Mutating a nanobody against a Rhizobium DUF982 protein

The target is a DUF982 domain-containing protein from Rhizobium.

Target sequence, possibly a single domain of the protein: MSDWTIPLHIRLPGQESPITVRGTGHAAALLAEKWPVTYGLAFENALASFAAVSEGELQADEAREAFIDAADAAGVRWSSEGEY

Starting nanobody, numbered sequentially rather than by an antibody scheme: EVQLVESGGGLVQAGGSLRLFCAASGFSFSRYTMAWLRQAPGKRREWVADINPDGNTNYADSVKDRFTISRDNAKNTVSLQMNSLKPEDTAIYFCARIKFLSIGFVTYGEDDVRYWGQGTQVTVSS

Predicted structure:
Amino acid sequence: MSDWTIPLHIRLPGQESPITVRGTGHAAALLAEKWPVTYGLAFENALASFAAVSEGELQADEAREAFIDAADAAGVRWSSEGEY
Amino acid sequence: EVQLVESGGGLVQAGGSLRLFCAASGFSFSRYTMAWLRQAPGKRREWVADINPDGNTNYADSVKDRFTISRDNAKNTVSLQMNSLKPEDTAIYFCARIKFLSIGFVTYGEDDVRYWGQGTQVTVSS
């Protein structure tokens, strides 16, 4: 499990409740199964970053950066604080 | 903590040379495209050169054949060799880390930069 130093709270389109993402594994599942945009540089960079973490080539918090970029590109709201 | 620290700037006569250095820390340096940008007084920041993890390089037309970007993944450094300097090259030069891991076919702009250094001044006098 590749936990992030600071969790991320996101709100997917069509979801009533925000989701707390604590690490790269959960983020990868969200991109694969629930993400509203499955193309573009930010989306592909997030996938590449998750793979790099699993291979020991990237730090988990660097994948968190990539996930945030994918959220911004997809119009997915996010917060690192508890308020949403 | 990500840090990018530039050095090597200074005052140089037109036609001269300078070599800029950027020391990087706090991230997986060998996995990211690194870049140099510059900002002249009263102008927008301008893309100068970039180098991807595989060593492939791109240059702005205005510096092509005069400047050479290079990287040393063992030392986590990026360098910019600047030859045949012109007064138009006068600017603050910034080291930058690009957001994306995999690239080599995308033209980058200022919006693609995640982290900036503080910059180093280059002044070319006639």

All structures and outcomes described here are computed predictions, and none has been measured in an experiment.

What happens when S28N puts an amide in place of a hydroxyl in the nanobody's CDR1 loop? Predicted affinity falls relative to the starting design, which remains the reference, meaning the best design so far. Ser28 rests against target Leu58 and hydrogen bonds to target Glu62 through both backbone and side chain. The longer asparagine may fit that arrangement poorly, but the variant cannot be placed reliably on the target.

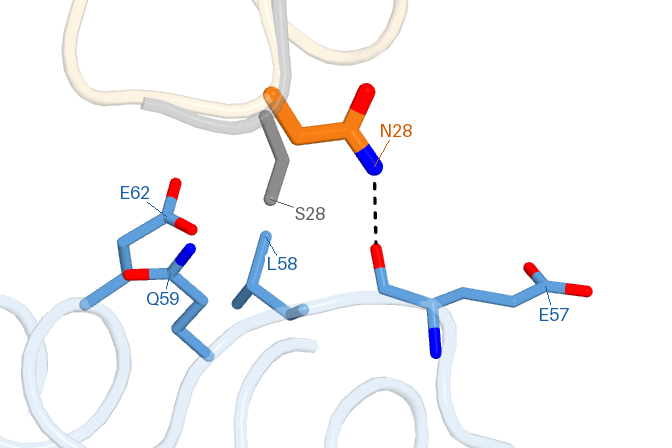
S28N is shown with the old side chain in gray, the new one in orange, and target Glu57, Leu58, Gln59 and Glu62 in blue. Dashes in these pictures mark polar contacts in a single prediction; a bond that most other predictions lack is treated as absent in the text.

How does Y32L, in the same loop, fare? It is predicted to be deleterious. Tyr32 lies against target Leu58 and Glu62 and hydrogen bonds to the latter, whereas leucine keeps only the Leu58 contact. Elsewhere, binder Phe100 loses touch with target Ala42, and the backbone of binder Lys99 gains a hydrogen bond to target Asn45, apparently too little to compensate.

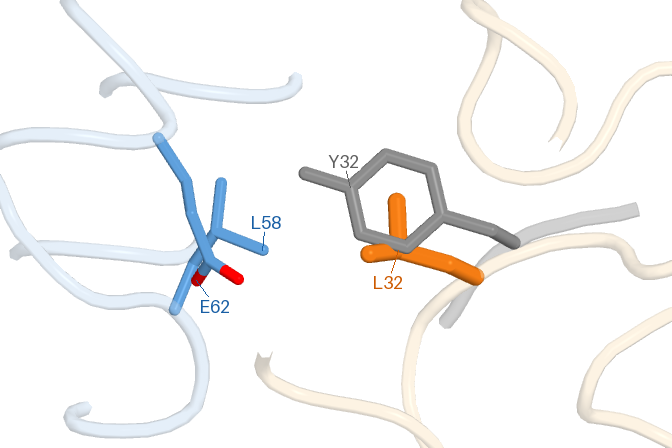
Y32L is shown with target Leu58 and Glu62.

What if S28A simply removes the serine's hydroxyl? The result is a predicted loss. Ala28 keeps the backbone hydrogen bond to target Glu62 but gives up the side-chain bond and the contact with target Leu58. This suggests that the hydroxyl, a good donor for a carboxylate, contributes something the backbone cannot replace.

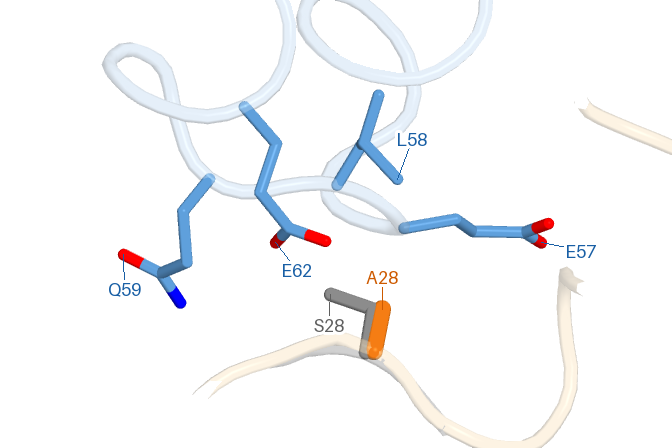
S28A appears beside target Glu57, Leu58, Gln59 and Glu62.

What comes of changing CDR1 and CDR3 together with S28P/Y115H? Predicted affinity falls sharply. In the reference, Ser28 hydrogen bonds to target Glu62, and Tyr115 both touches and hydrogen bonds to target Glu65. Proline has neither a hydroxyl nor a backbone NH, and histidine is shorter than tyrosine, so both sites could suffer. No dependable model of the complex is available to check this.

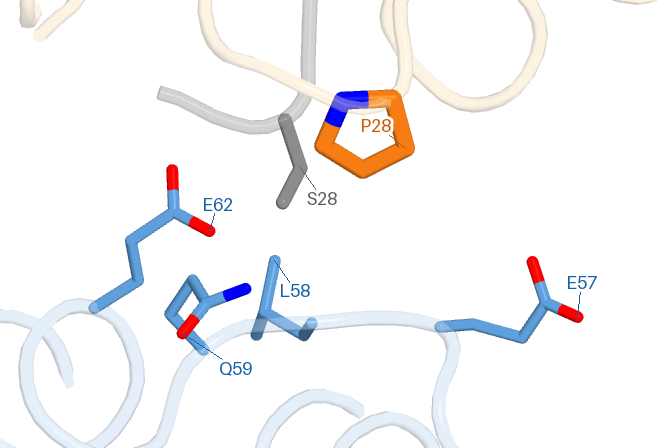
The S28P mutation of the pair is drawn with target Glu57, Leu58, Gln59 and Glu62.

And S28N/R31Y? This pair is predicted to be severely damaging. Both original residues lean on target Leu58, and the variant's binding position is uncertain. It fares worse than S28N alone did, hinting that Tyr31 adds a cost in this setting, though that says little about R31Y by itself.

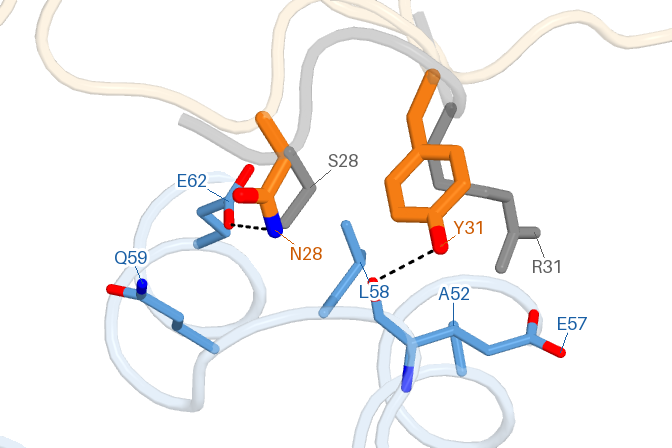
S28N/R31Y is shown near target Ala52, Glu57, Leu58, Gln59 and Glu62.

Where does G26K/F100L take the design? It brings a large predicted loss. Gly26 only grazes target Gln59, while the ring of Phe100 covers target Leu41, Ala42 and Asn45. Losing either glycine's backbone freedom or the broad aromatic surface could matter, but the mutations arrive together and yield no trustworthy structure.

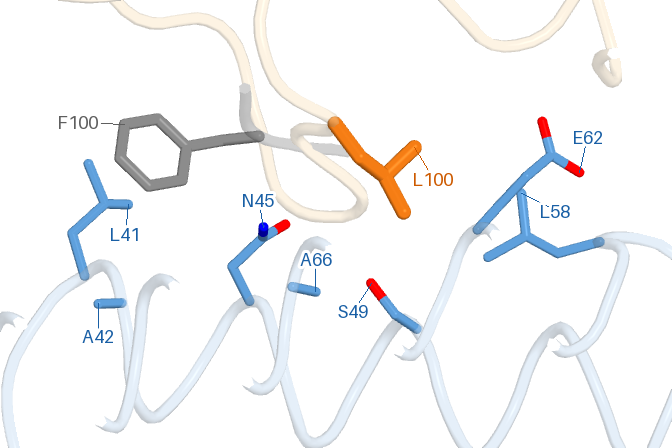
F100L is drawn among target residues including Leu41, Ala42 and Asn45.

What does L101I do by moving a single branch in a CDR3 side chain? It is predicted to be beneficial, and this variant becomes the reference. Like leucine, Ile101 sits against target Ala48, Ser49 and Leu58 and hydrogen bonds through its backbone to target Asn45. The unchanged contacts do not explain the gain. Branching nearer the backbone may steady the loop or fit this largely nonpolar patch more closely.

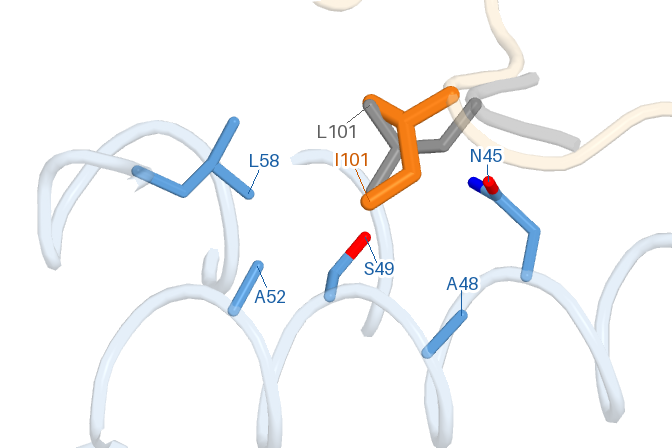
L101I is shown with target Asn45, Ala48, Ser49, Ala52 and Leu58.

How does this reference respond to S28D/R31G? Predicted affinity falls steeply. Before the change, Ser28 hydrogen bonds to target Glu62 and Arg31 forms a salt bridge with target Glu57 while touching Leu58. Adding a negative charge and removing a positive one beside these glutamates is plausibly unfavorable, although the new contacts cannot be modelled with confidence.

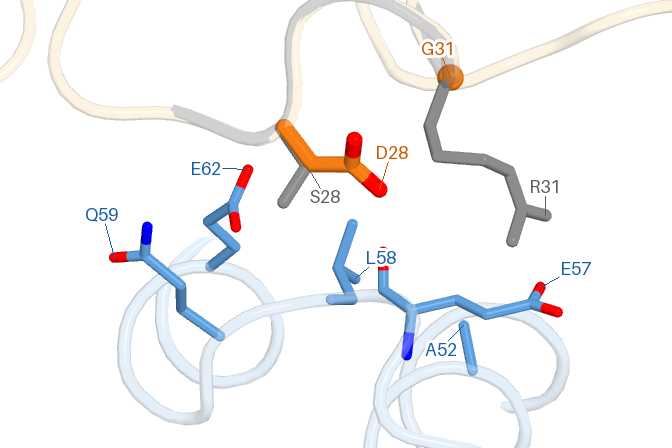
S28D/R31G is laid onto the reference's pose beside target Glu57, Leu58 and Glu62.

What about an aromatic ring at position 101, with I101F? It is predicted to be neutral, so isoleucine stays. Phe101 gives up isoleucine's contacts, including the backbone bond to target Asn45, and meets target Leu41 instead. Binder Phe100 meanwhile leaves Leu41 and Asn45 to cover target Ala48, Ser49 and Leu58. The neighbors roughly trade places, which may preserve predicted affinity by keeping both patches occupied.

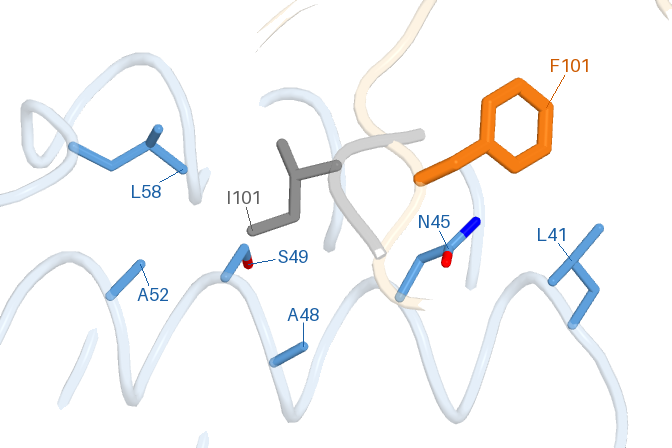
I101F appears with target Leu41, Asn45, Ala48, Ser49 and Leu58.

Which way does F100R/I101L go? It is predicted to be deleterious. Arg100 touches target Leu41 and Asn45 as phenylalanine does, and Leu101 keeps isoleucine's partners, so the contacts offer no clear cause. Restoring leucine undoes an earlier predicted gain, and the loss therefore cannot be pinned on arginine.

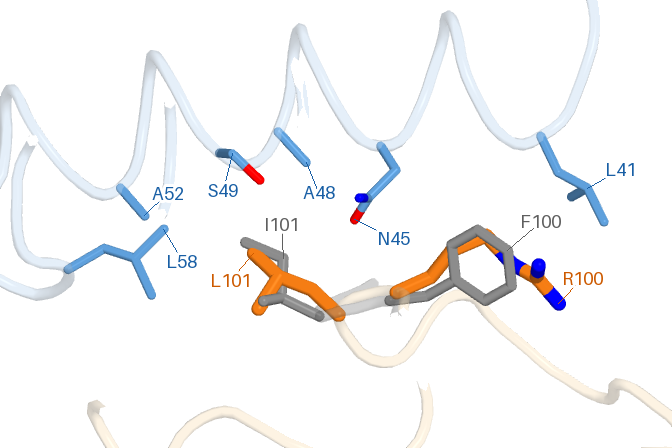
F100R/I101L is drawn with target Leu41, Asn45, Ala48, Ser49 and Leu58.

What if the same reversion comes with a CDR1 mutation, as R31Y/I101L? Predicted affinity falls. Tyr31 lies against target Glu57 and Leu58 but cannot make arginine's salt bridge, and Leu101 here loses contact with target Ala48. A new backbone hydrogen bond from binder Lys99 to target Asn45 does not rescue the pair. Again, the reversion alone might account for the result.

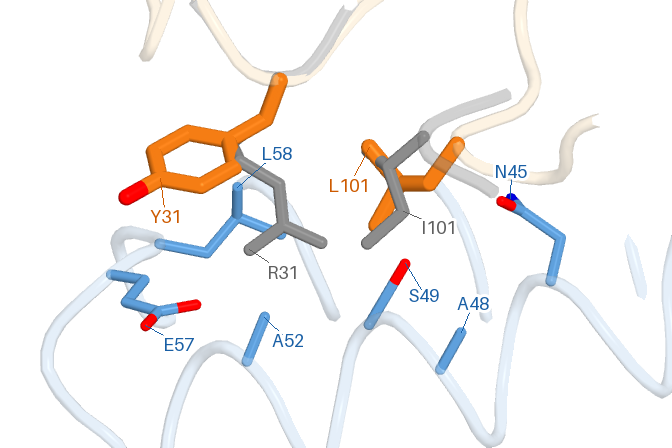
R31Y/I101L is shown with target Asn45, Ala48, Ser49, Glu57 and Leu58.

What follows from F100Y/S102L, on either side of Ile101? The pair is predicted to be advantageous, and both mutations enter the reference. Tyr100 retains the ring's contacts with target Leu41 and Asn45. Ser102 has no consistent partner, whereas Leu102 lies along a target helix at Glu44, Asn45 and Ala48. This added packing is a plausible source of the gain, since even polar residues offer carbon surface to a leucine, but neither mutation is tested alone.

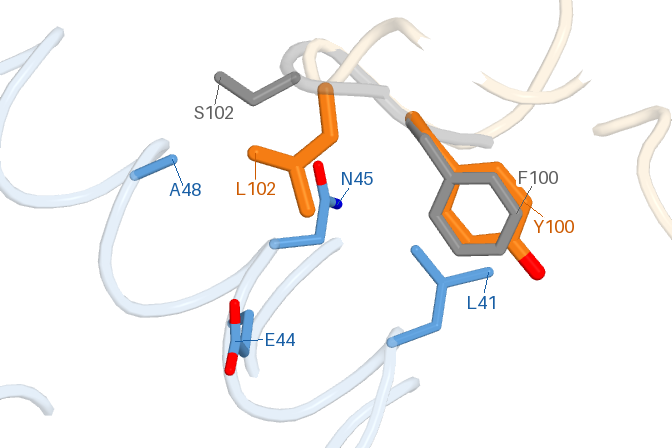
F100Y/S102L appears beside target Leu41, Glu44, Asn45 and Ala48.

How does the design fare with S28G/Y32F? It suffers a large predicted loss. Gly28 keeps the backbone bond to target Glu62 but no longer touches target Leu58, and Phe32 still rests on both residues. Both hydroxyl bonds to Glu62 are gone, suggesting that shape alone does not satisfy this site. Glycine may also loosen the loop, and the effects cannot be separated.

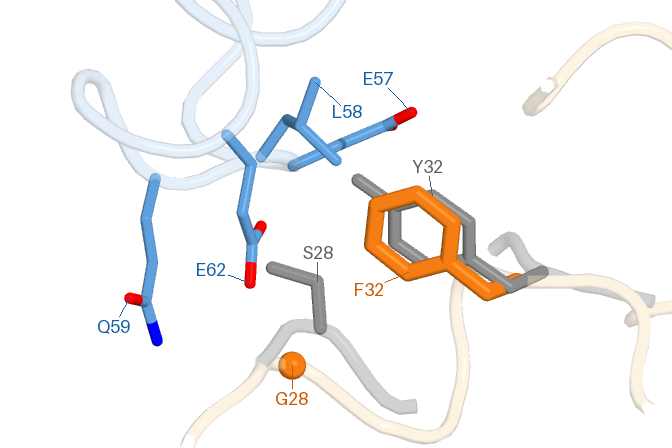
S28G/Y32F is drawn with target Glu57, Leu58, Gln59 and Glu62.

What happens when F27S/Y32W removes one ring and enlarges another? The pair is predicted to be damaging. Binder position 27 only brushes target Gln59 and Glu62 with either residue. Trp32 keeps tyrosine's packing against target Leu58 and Glu62 but lacks its hydrogen bond. Binder Ser28 also loses its Leu58 contact and its backbone bond to Glu62, and binder Tyr115 loses its packing against target Glu65, so the disturbance seems to spread.

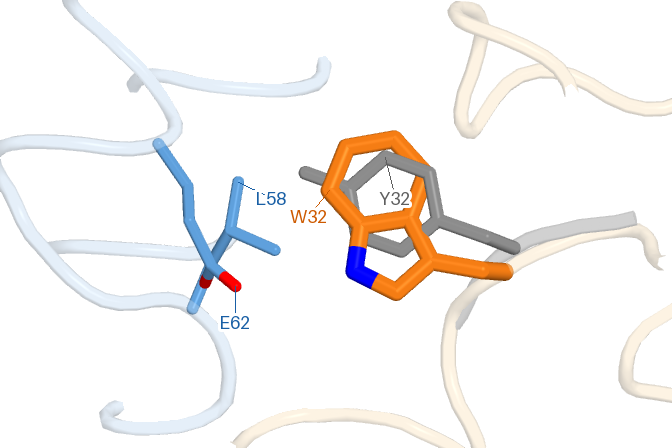
The Y32W mutation of the pair is shown with target Leu58 and Glu62.

What of S28T/R31Y? It is predicted to be tolerated, with no clear gain, and the reference stands. Thr28 reproduces serine's contacts with target Leu58 and Glu62, presumably because its hydroxyl sits the same distance from the backbone. Tyr31 keeps arginine's contacts with target Glu57 and Leu58 and adds a hydrogen bond to Glu57, while binder Lys99 reaches target Asp69. Extra contacts need not raise predicted affinity.

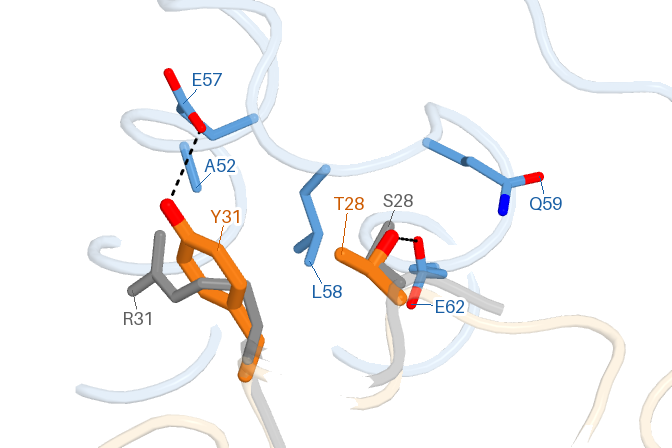
S28T/R31Y appears with target Ala52, Glu57, Leu58, Gln59 and Glu62.

And if threonine has a different partner, in S28T/I103Y? Predicted affinity rises, and both mutations are carried forward. Thr28 keeps the hydrogen bonds to target Glu62, though not serine's contact with target Leu58. Neither Ile103 nor Tyr103 engages the target consistently, but neighboring Leu102 now reaches target Leu41. An indirect adjustment of CDR3 is possible, yet the contacts do not establish which mutation is responsible.

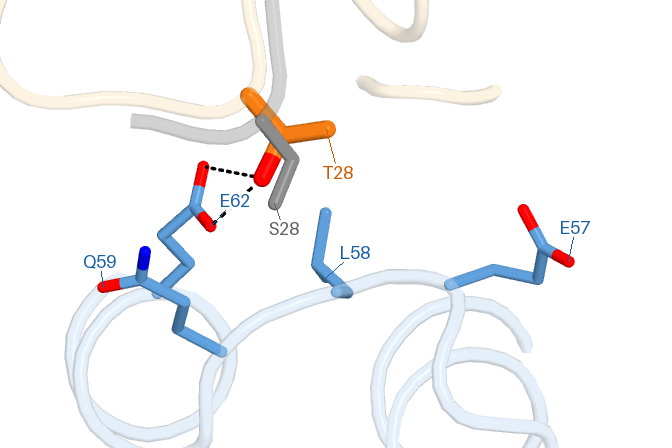
The S28T mutation of the pair is drawn with target Glu57, Leu58, Gln59 and Glu62.

What does R31Y do by itself in this reference? It is predicted to be neutral, and arginine is kept. Arg31 here touches only target Leu58. Tyrosine adds packing and a hydrogen bond with target Glu57, and binder Thr28 regains Leu58. These additions may merely offset the loss of a positive charge near an acidic surface.

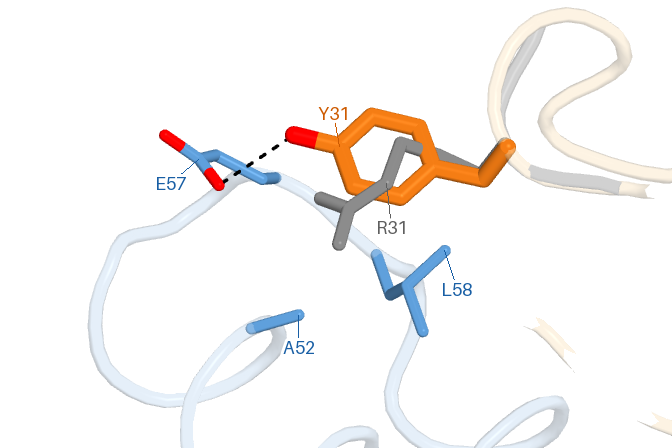
R31Y is shown beside target Ala52, Glu57 and Leu58.

How does a small polar side chain compare with the ring, in Y32N? It gives a predicted loss. Tyr32 rests on target Leu58 and hydrogen bonds to target Glu62, whereas Asn32 makes only a glancing contact with Glu62. Asparagine can donate hydrogen bonds, but it appears too short to do so here.

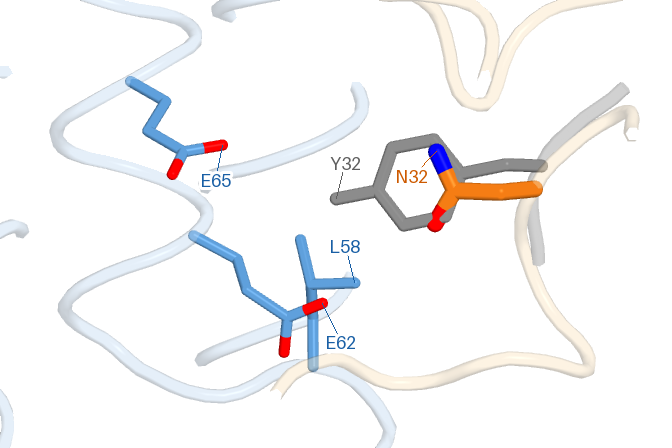
Y32N is drawn with target Leu58, Glu62 and Glu65.

The best design overall carries S28T/F100Y/L101I/S102L/I103Y. It shows a large predicted gain over the start, and its interface is modelled with confidence.

Its sequence is: EVQLVESGGGLVQAGGSLRLFCAASGFTFSRYTMAWLRQAPGKRREWVADINPDGNTNYADSVKDRFTISRDNAKNTVSLQMNSLKPEDTAIYFCARIKYILYGFVTYGEDDVRYWGQGTQVTVSS

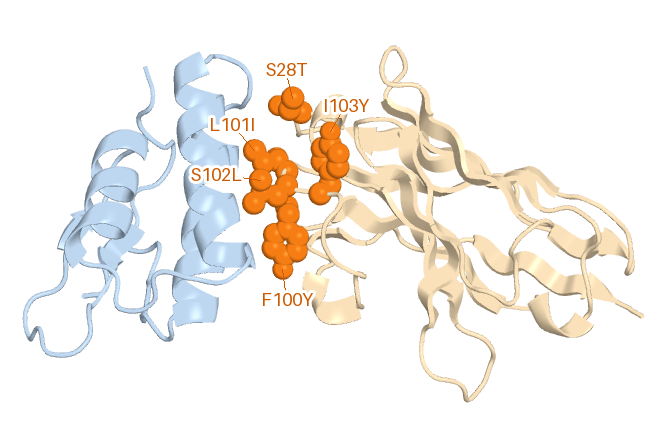
The whole final complex is shown with the target in pale blue, the binder in pale orange and the side chains that differ from the start as orange spheres.

What, then, does this target want from a binder? In CDR1, the predictions favor hydroxyls directed at target Glu62. That means serine or threonine at position 28 and tyrosine at position 32, whose ring also covers target Leu58. Position 31 is more permissive, accepting arginine or tyrosine when Thr28 is present.

In CDR3, the predictions favor nonpolar surface over the target's helical stretch from Leu41 to Ser49 and nearby Leu58. The preferred combination is an aromatic ring at 100, isoleucine rather than leucine at 101, and leucine at 102, with the backbones of the last two hydrogen bonding to target Asn45. Binder Phe105 also touches target Leu41, while Tyr103 has no steady contact. Along the target's acidic patch, binder Arg97 and Arg114 form salt bridges with Glu65 and Asp69 respectively, and binder Tyr115 hydrogen bonds to Glu65, although no trial isolates their contributions.

The predictions argue against removing the hydroxyls at binder positions 28 and 32, or replacing either residue with asparagine merely because it is polar. Less directly, since the evidence comes from paired mutations, they also discourage making CDR1 more negative and giving up the ring at position 100.